# Nanobody design against a DinB-like domain-containing protein from Bacillaceae

Target sequence: MNQQKETVIENCHHTLEWIENLHNISEEKWRKPIAKGKWTVAEVVGHFIYWDQYFINRIPEIIDESTLTQVDIESVNQEASRESKTKSKEEIFERFHQVREELIQLLQSLDDDLWDQEFHTNNGQYTLYGDLKRLINHDQHHIKQLEHVIY

Starting nanobody, numbered sequentially along the chain: QVQLVESGGGLVQAGGSLTLSCVASGRIFRLLANGWFRQAPGKEREFVAAISLIGGRTNYADSVKGRFTISRDDAKNTVYLQMNSLKPEETAVYYCAAVNSVDLGTPAEQYKYWGQGTQVTVSS

Computed backbone of the complex, before any changes:
Amino acid sequence: MNQQKETVIENCHHTLEWIENLHNISEEKWRKPIAKGKWTVAEVVGHFIYWDQYFINRIPEIIDESTLTQVDIESVNQEASRESKTKSKEEIFERFHQVREELIQLLQSLDDDLWDQEFHTNNGQYTLYGDLKRLINHDQHHIKQLEHVIY
Amino acid sequence: QVQLVESGGGLVQAGGSLTLSCVASGRIFRLLANGWFRQAPGKEREFVAAISLIGGRTNYADSVKGRFTISRDDAKNTVYLQMNSLKPEETAVYYCAAVNSVDLGTPAEQYKYWGQGTQVTVSS
């Protein structure tokens, strides 16, 4: 297996397992902002769901060298926040598990040689690892953020 | 480029069965969700069924639940629609389609790739 592919997939598994270990936190902790003016734990998990969907949609566009769909980050964050407030903890964890597993399966299905290629879209030049480092950094950032609240 | 080709349509008696196939080409096919849509003469194209990438989840129009089954075989780059207990009102051109989305309720206008369609005729 390609080393870059393996790195991304291992990160995705780690994040999935780490977040799911939070399932038993109290509803009070789940709904409390992680600091004054910040997201709740629920909103952070909801945010993972929307960013996983973003990458699932984006990867085929990169490989096909098509025009990349533009995403308004603020709109994504607002929708994640809104959905986290209307759904139960169980529903949000179930959705996160489902979407992250689909992302992992998509990544596993990629031929190893794709990770050595440069892709040329109308928006610029991309490699899979170069783009997916944003997912790794995003996951690590939010895990560290949650560690300060949980522990 | 993804290219989609449907087959398996034809004439069938009411209460009968057909299996439609959608064979795909292109290097991203397995990374896409797939759907079947149909269009009767003089009507809007309507959703029939969808299946997620890797084949884990399915969605069906209420009118076909329990009678139709969507499946995929990624080794053959093929999506299937098994249609049982067919009704005359299901006479239509059936289209295979694909989209890069986890949302199995994605509307037809957001699907990116379409086949040319296969005619299904259900006689009374």

All structures and binding effects here are computed rather than measured, and may be mistaken.

## Step 1

What happens with I28R in the binder's CDR1?

Prediction: The swap comes out far behind the starting design. I28 rests against target P60, I63 and D64, whereas the arginine variant cannot be placed reliably. A long, charged side chain probably suits this largely nonpolar patch poorly.

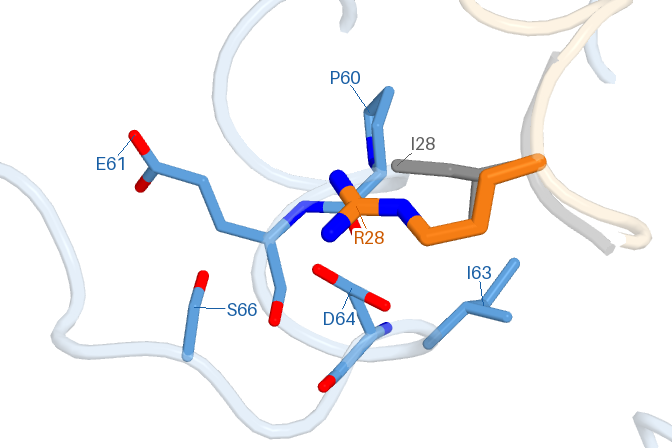
I28R laid onto the earlier design's pose near target P60, I63 and D64, with the old side chain gray, the new one orange and target residues blue. Each close-up shows one of several predicted models, with close polar atoms joined by dashes; only those that persist from model to model count as bonds in the text.

## Step 2

How does S101N in CDR3 fare?

Prediction: It ranks about level with the start and is not kept. Serine and asparagine both only graze target N57, so exchanging these small polar residues changes little.

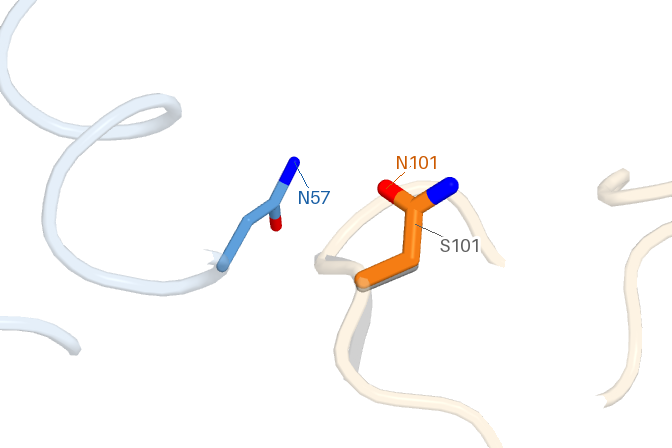
S101N beside target N57.

## Step 3

What does I28L do in CDR1?

Prediction: It strongly destabilizes the complex. The model finds no dependable pose to replace the one that sets I28 against target P60, I63 and D64. Leucine is just as large and about as hydrophobic, but branches farther from the backbone, suggesting that shape matters here.

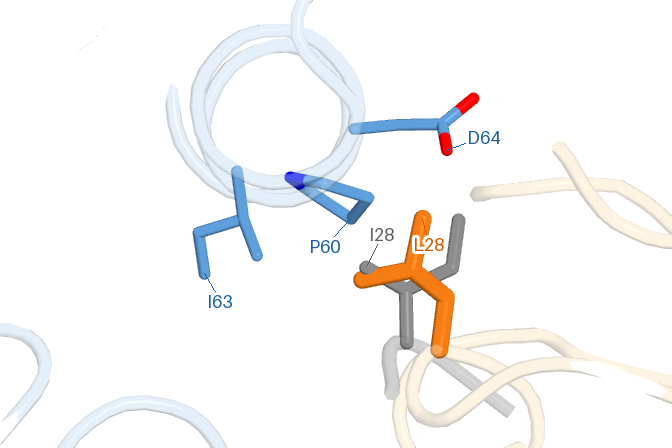
I28L with target P60, I63 and D64.

## Step 4

Where does N100F in CDR3 rank?

Prediction: Far lower than the start. Binder N100 lies against target N57 and P60 and hydrogen-bonds to the N57 backbone and to E61. With phenylalanine, the binding pose becomes uncertain. The ring cannot make those bonds and may be too bulky.

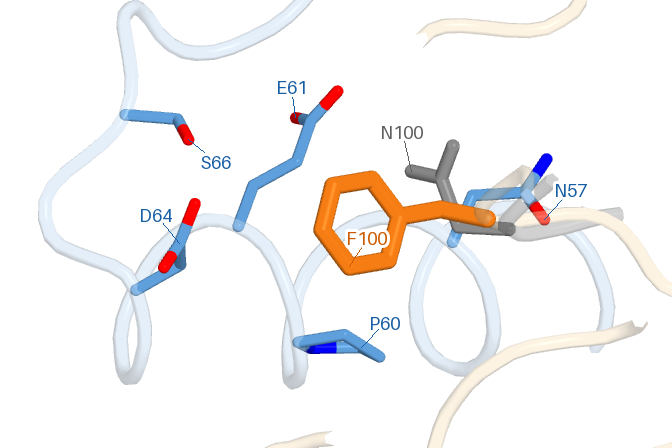
N100F near target N57, P60 and E61.

## Step 5

What about N100G at the same position?

Prediction: It comes out far ahead and becomes the best design so far. Asparagine's side-chain contacts disappear, and G100 hydrogen-bonds to target N57 through its own backbone.

Elsewhere, binder V2 gains contact and a backbone hydrogen bond with target D64, while binder R27 trades its salt bridge to target E65 for a hydrogen bond to Q117. Binder L53 and V102 lose touch with target L106 and Q53, respectively. Removing the side chain may let the loop settle closer and the whole binder shift into a better fit.

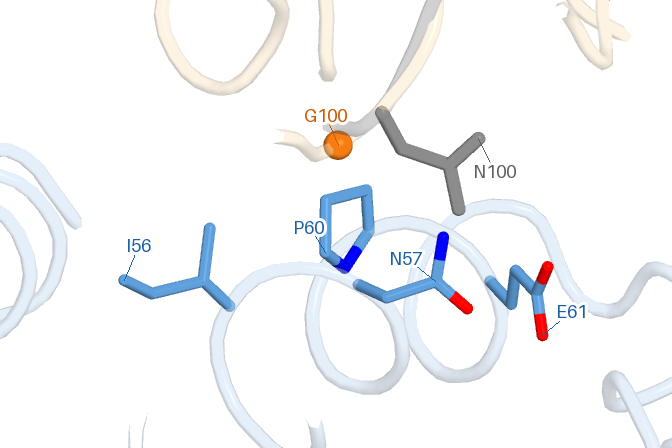
N100G with target I56, N57, P60 and E61.

## Step 6

With G100 carried forward, what does V99P do in CDR3?

Prediction: The design falls far behind. Binder V99 only brushes target N57, yet the proline variant has no trustworthy pose. Proline restricts the backbone and removes its amide hydrogen, so it may distort the loop beside G100.

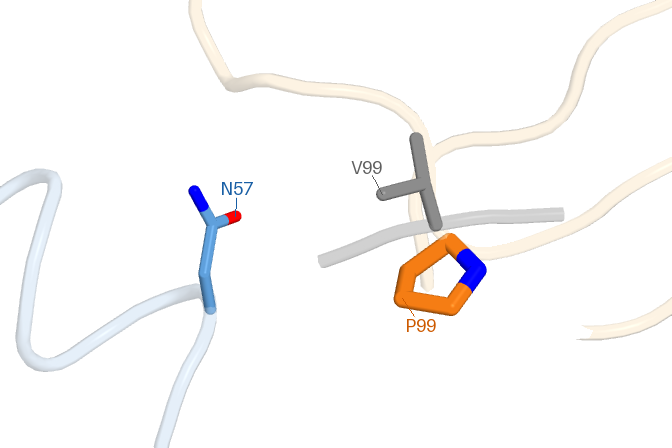
V99P near target N57.

## Step 7

How does R27N in CDR1 compare?

Prediction: It ties, roughly, with the best design so far and is not adopted. Binder R27 touches target I63 and L114 and hydrogen-bonds to Q117 and the I63 backbone. Asparagine keeps only a faint contact with I63, so the arginine's interactions appear dispensable.

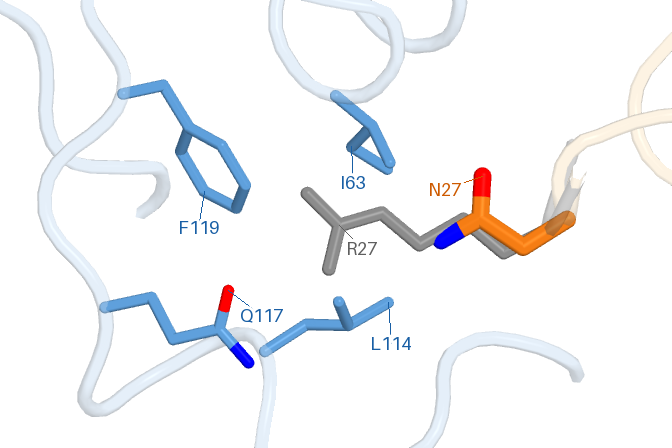
R27N with target I63, L114 and Q117.

## Step 8

What does I28L do now that the binder carries G100?

Prediction: It ranks much lower. L28 still meets target I63 and D64 but misses P60. Binder V2 loses its packing against target D64, and binder R27 its packing against I63 and its bond to Q117.

New contacts, including a salt bridge from binder D103 to target R95, do not compensate. Leucine's shape seems to unsettle this end of the interface.

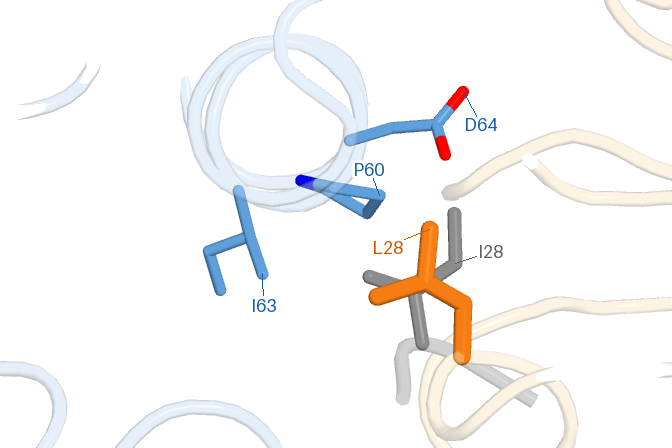
I28L in the G100 design, with target P60, I63 and D64.

## Step 9

And what of I28V?

Prediction: The ranking is essentially unchanged, and I28 stays. Valine preserves the contacts with target P60, I63 and D64. Like isoleucine, it branches at the beta carbon, next to the backbone, which may be the feature that leucine and arginine lack.

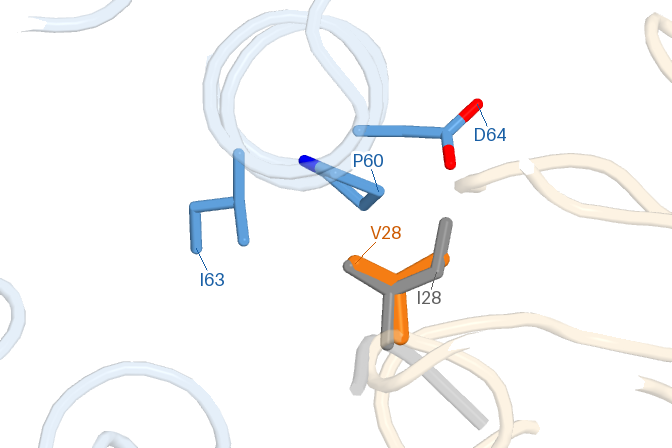
I28V with target P60, I63 and D64.

## Step 10

What follows from R57E in CDR2?

Prediction: The swap destabilizes the complex. Binder R57 forms a salt bridge with target E102, while glutamate makes no lasting target contact. Placing a negative charge near another probably explains the setback, which a new backbone hydrogen bond from binder S101 to target N57 does not offset.

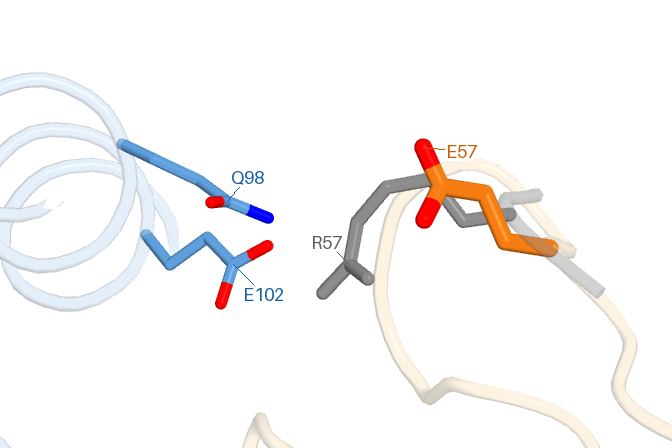
R57E near target Q98 and E102.

## Step 11

How does G100A in CDR3 fare?

Prediction: It trails the best design so far by a wide margin. Alanine presses against target N57 and P60, but glycine's backbone hydrogen bond to N57 is gone. So are the links from binder V2 to target D64 and from binder R27 to target Q117, although binder V102 regains target Q53. Even a methyl group seems enough to undo the fit glycine allows.

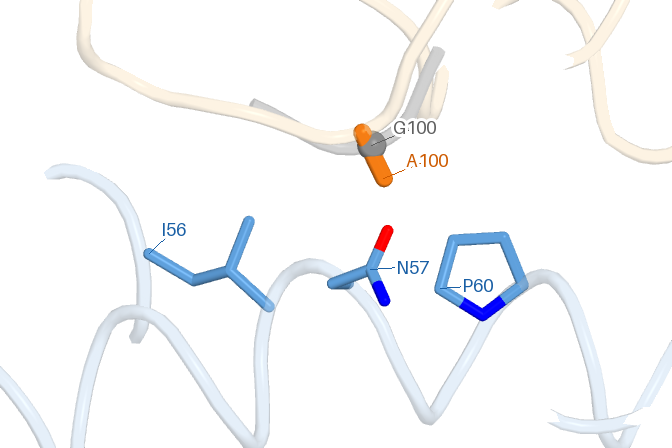
G100A with target I56, N57 and P60.

## Step 12

Where does G100Q rank?

Prediction: It also lands far lower. Glutamine touches target N57 and P60 and loses the same bonds as alanine, while binder R57 gains contact with target Q98. Polar and nonpolar replacements both lag, which points to limited room or a backbone shape that favors glycine.

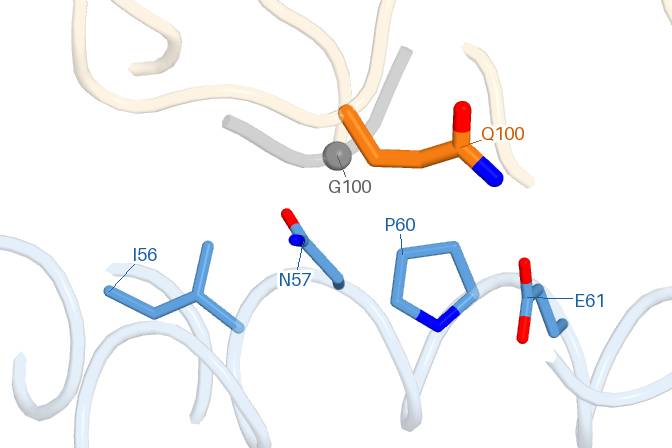
G100Q with target I56, N57, P60 and E61.

## Step 13

What is the effect of A33L in CDR1?

Prediction: It stabilizes the complex, and N100G/A33L becomes the best design so far. Neither alanine nor leucine here makes steady contact with the target, so the contacts do not explain the gain. Leucine might support the binding loops from within the nanobody, but that is conjecture.

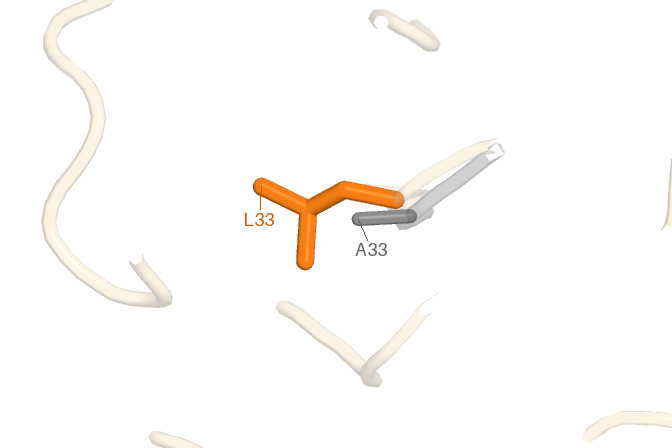
A33L, with no target residue close enough to be drawn.

## Step 14

With G100 and L33 in place, how does S101I in CDR3 do?

Prediction: It comes out far behind. Serine skims target I56, and isoleucine skims N57 instead. Binder G100 now bonds backbone to backbone with target N57, and binder K112 gains a hydrogen bond to target S66, while binder V2 loses its packing against target D64.

These shifts do not readily explain so large a drop. Since asparagine was tolerated earlier, a branched, hydrophobic residue may suit this loop position poorly.

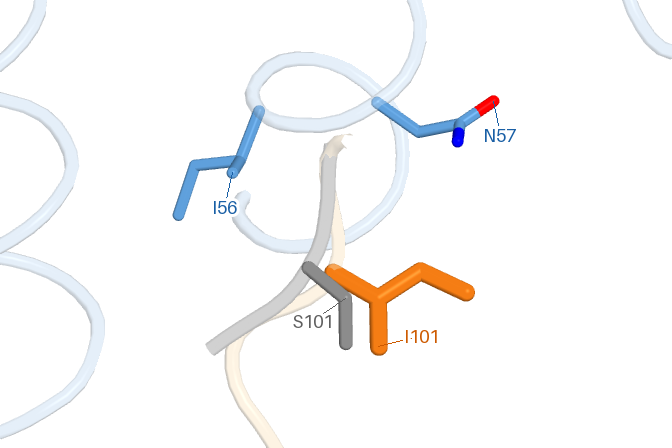
S101I near target I56 and N57.

## Step 15

What happens with V102Q in CDR3?

Prediction: The design ranks lower. Binder V102 sits against target I56 and E102, and glutamine keeps only E102. Binder I54 also picks up target E102, but binder L31 loses target L106. The cost probably lies in giving up hydrophobic contact with I56 and L106.

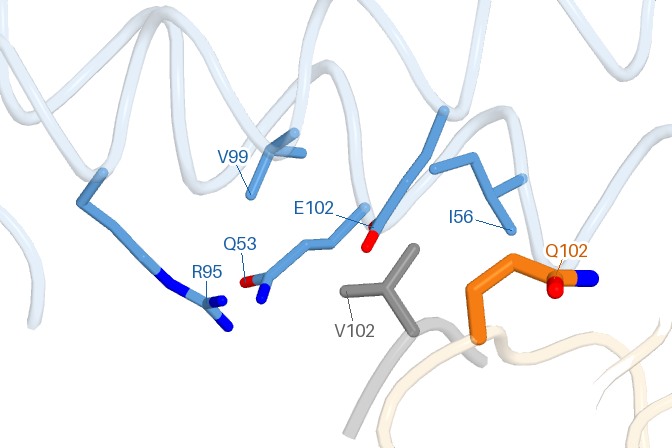
V102Q with target Q53, I56 and E102.

## Step 16

How does I28N in CDR1 compare?

Prediction: It falls behind the best design so far. Asparagine stays against target P60 and I63 and hydrogen-bonds to the P60 backbone, but loses D64. Binder Q1 loses its bond to the backbone of target E65, while binder I54 gains target E102.

The new hydrogen bond may soften the loss, but it apparently cannot replace the fit of a beta-branched, nonpolar side chain.

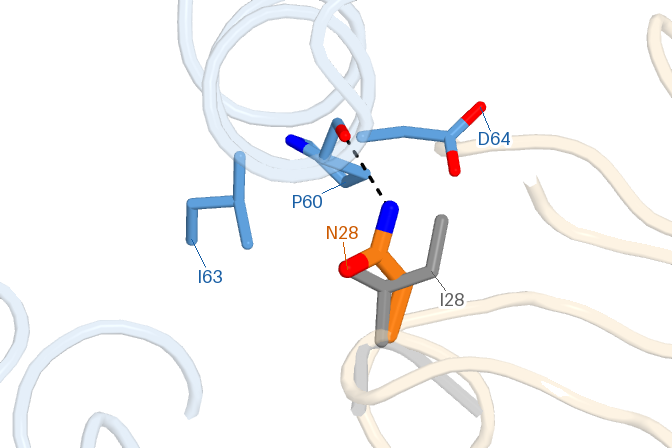
I28N with target P60, I63 and D64.

## Step 17

What does V99L do in CDR3?

Prediction: It greatly destabilizes the complex. Where valine only brushes target N57, leucine lies against both N57 and P60. Binder L31 loses target P60, binder R27 loses L114, and binder Q1 loses its bond to E65.

Gains elsewhere, including salt bridges from binder R27 and D103 to target E65 and R95, respectively, do not make up for this. Leucine may crowd L31 away from P60. Together with the proline result, this suggests that valine helps keep the loops in position.

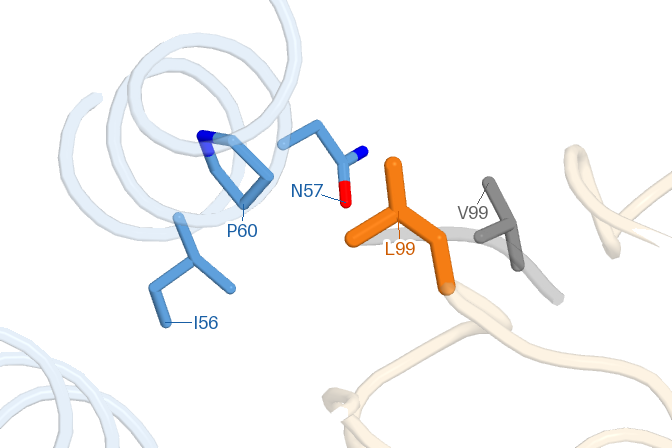
V99L with target I56, N57 and P60.

## What this target wants

The best design overall carries A33L/N100G. It ranks far higher than the start in the prediction, and its interface is modelled with confidence.

Final sequence: QVQLVESGGGLVQAGGSLTLSCVASGRIFRLLLNGWFRQAPGKEREFVAAISLIGGRTNYADSVKGRFTISRDDAKNTVYLQMNSLKPEETAVYYCAAVGSVDLGTPAEQYKYWGQGTQVTVSS

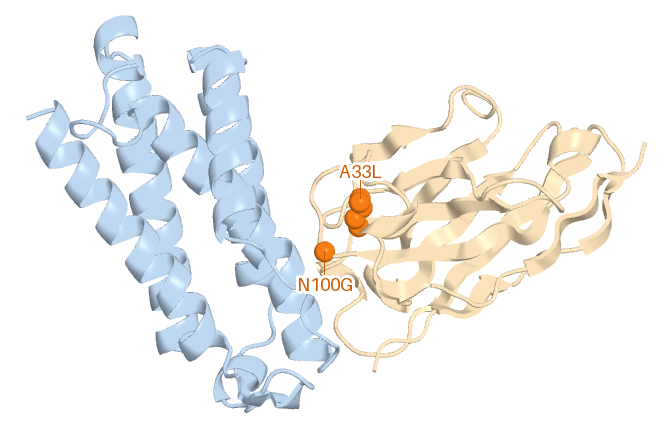
The final complex, with the target pale blue, the binder pale orange and the side chains that differ from the start as orange spheres.

The predictions favor nonpolar CDR1 side chains over target P60, I63, L106 and L110, supplied by binder I28, L31 and L32. Position 28 does best with beta-branched isoleucine or valine. Asparagine ranks lower there, and leucine and arginine far lower.

In CDR3, they favor glycine at binder position 100, with its backbone bonded to target N57, and every side chain tried there does much worse. Around it, they prefer valine to proline or leucine at 99, a small polar residue to isoleucine at 101, and valine to glutamine at 102, facing target I56. Leucine is favored over alanine at binder position 33, without steady target contact.

Positive binder residues meet the target's acidic ones: R57 with E102, R30 with D111 and K112 with E61. Only the R57 pairing is tested, and reversing its charge is unfavorable. Binder V2 and Y113 hydrogen-bond to target D64 but are also untested, while R27 appears replaceable.

Above all, the predictions argue against crowding target N57 and P60 with larger CDR3 side chains, even when those add contacts.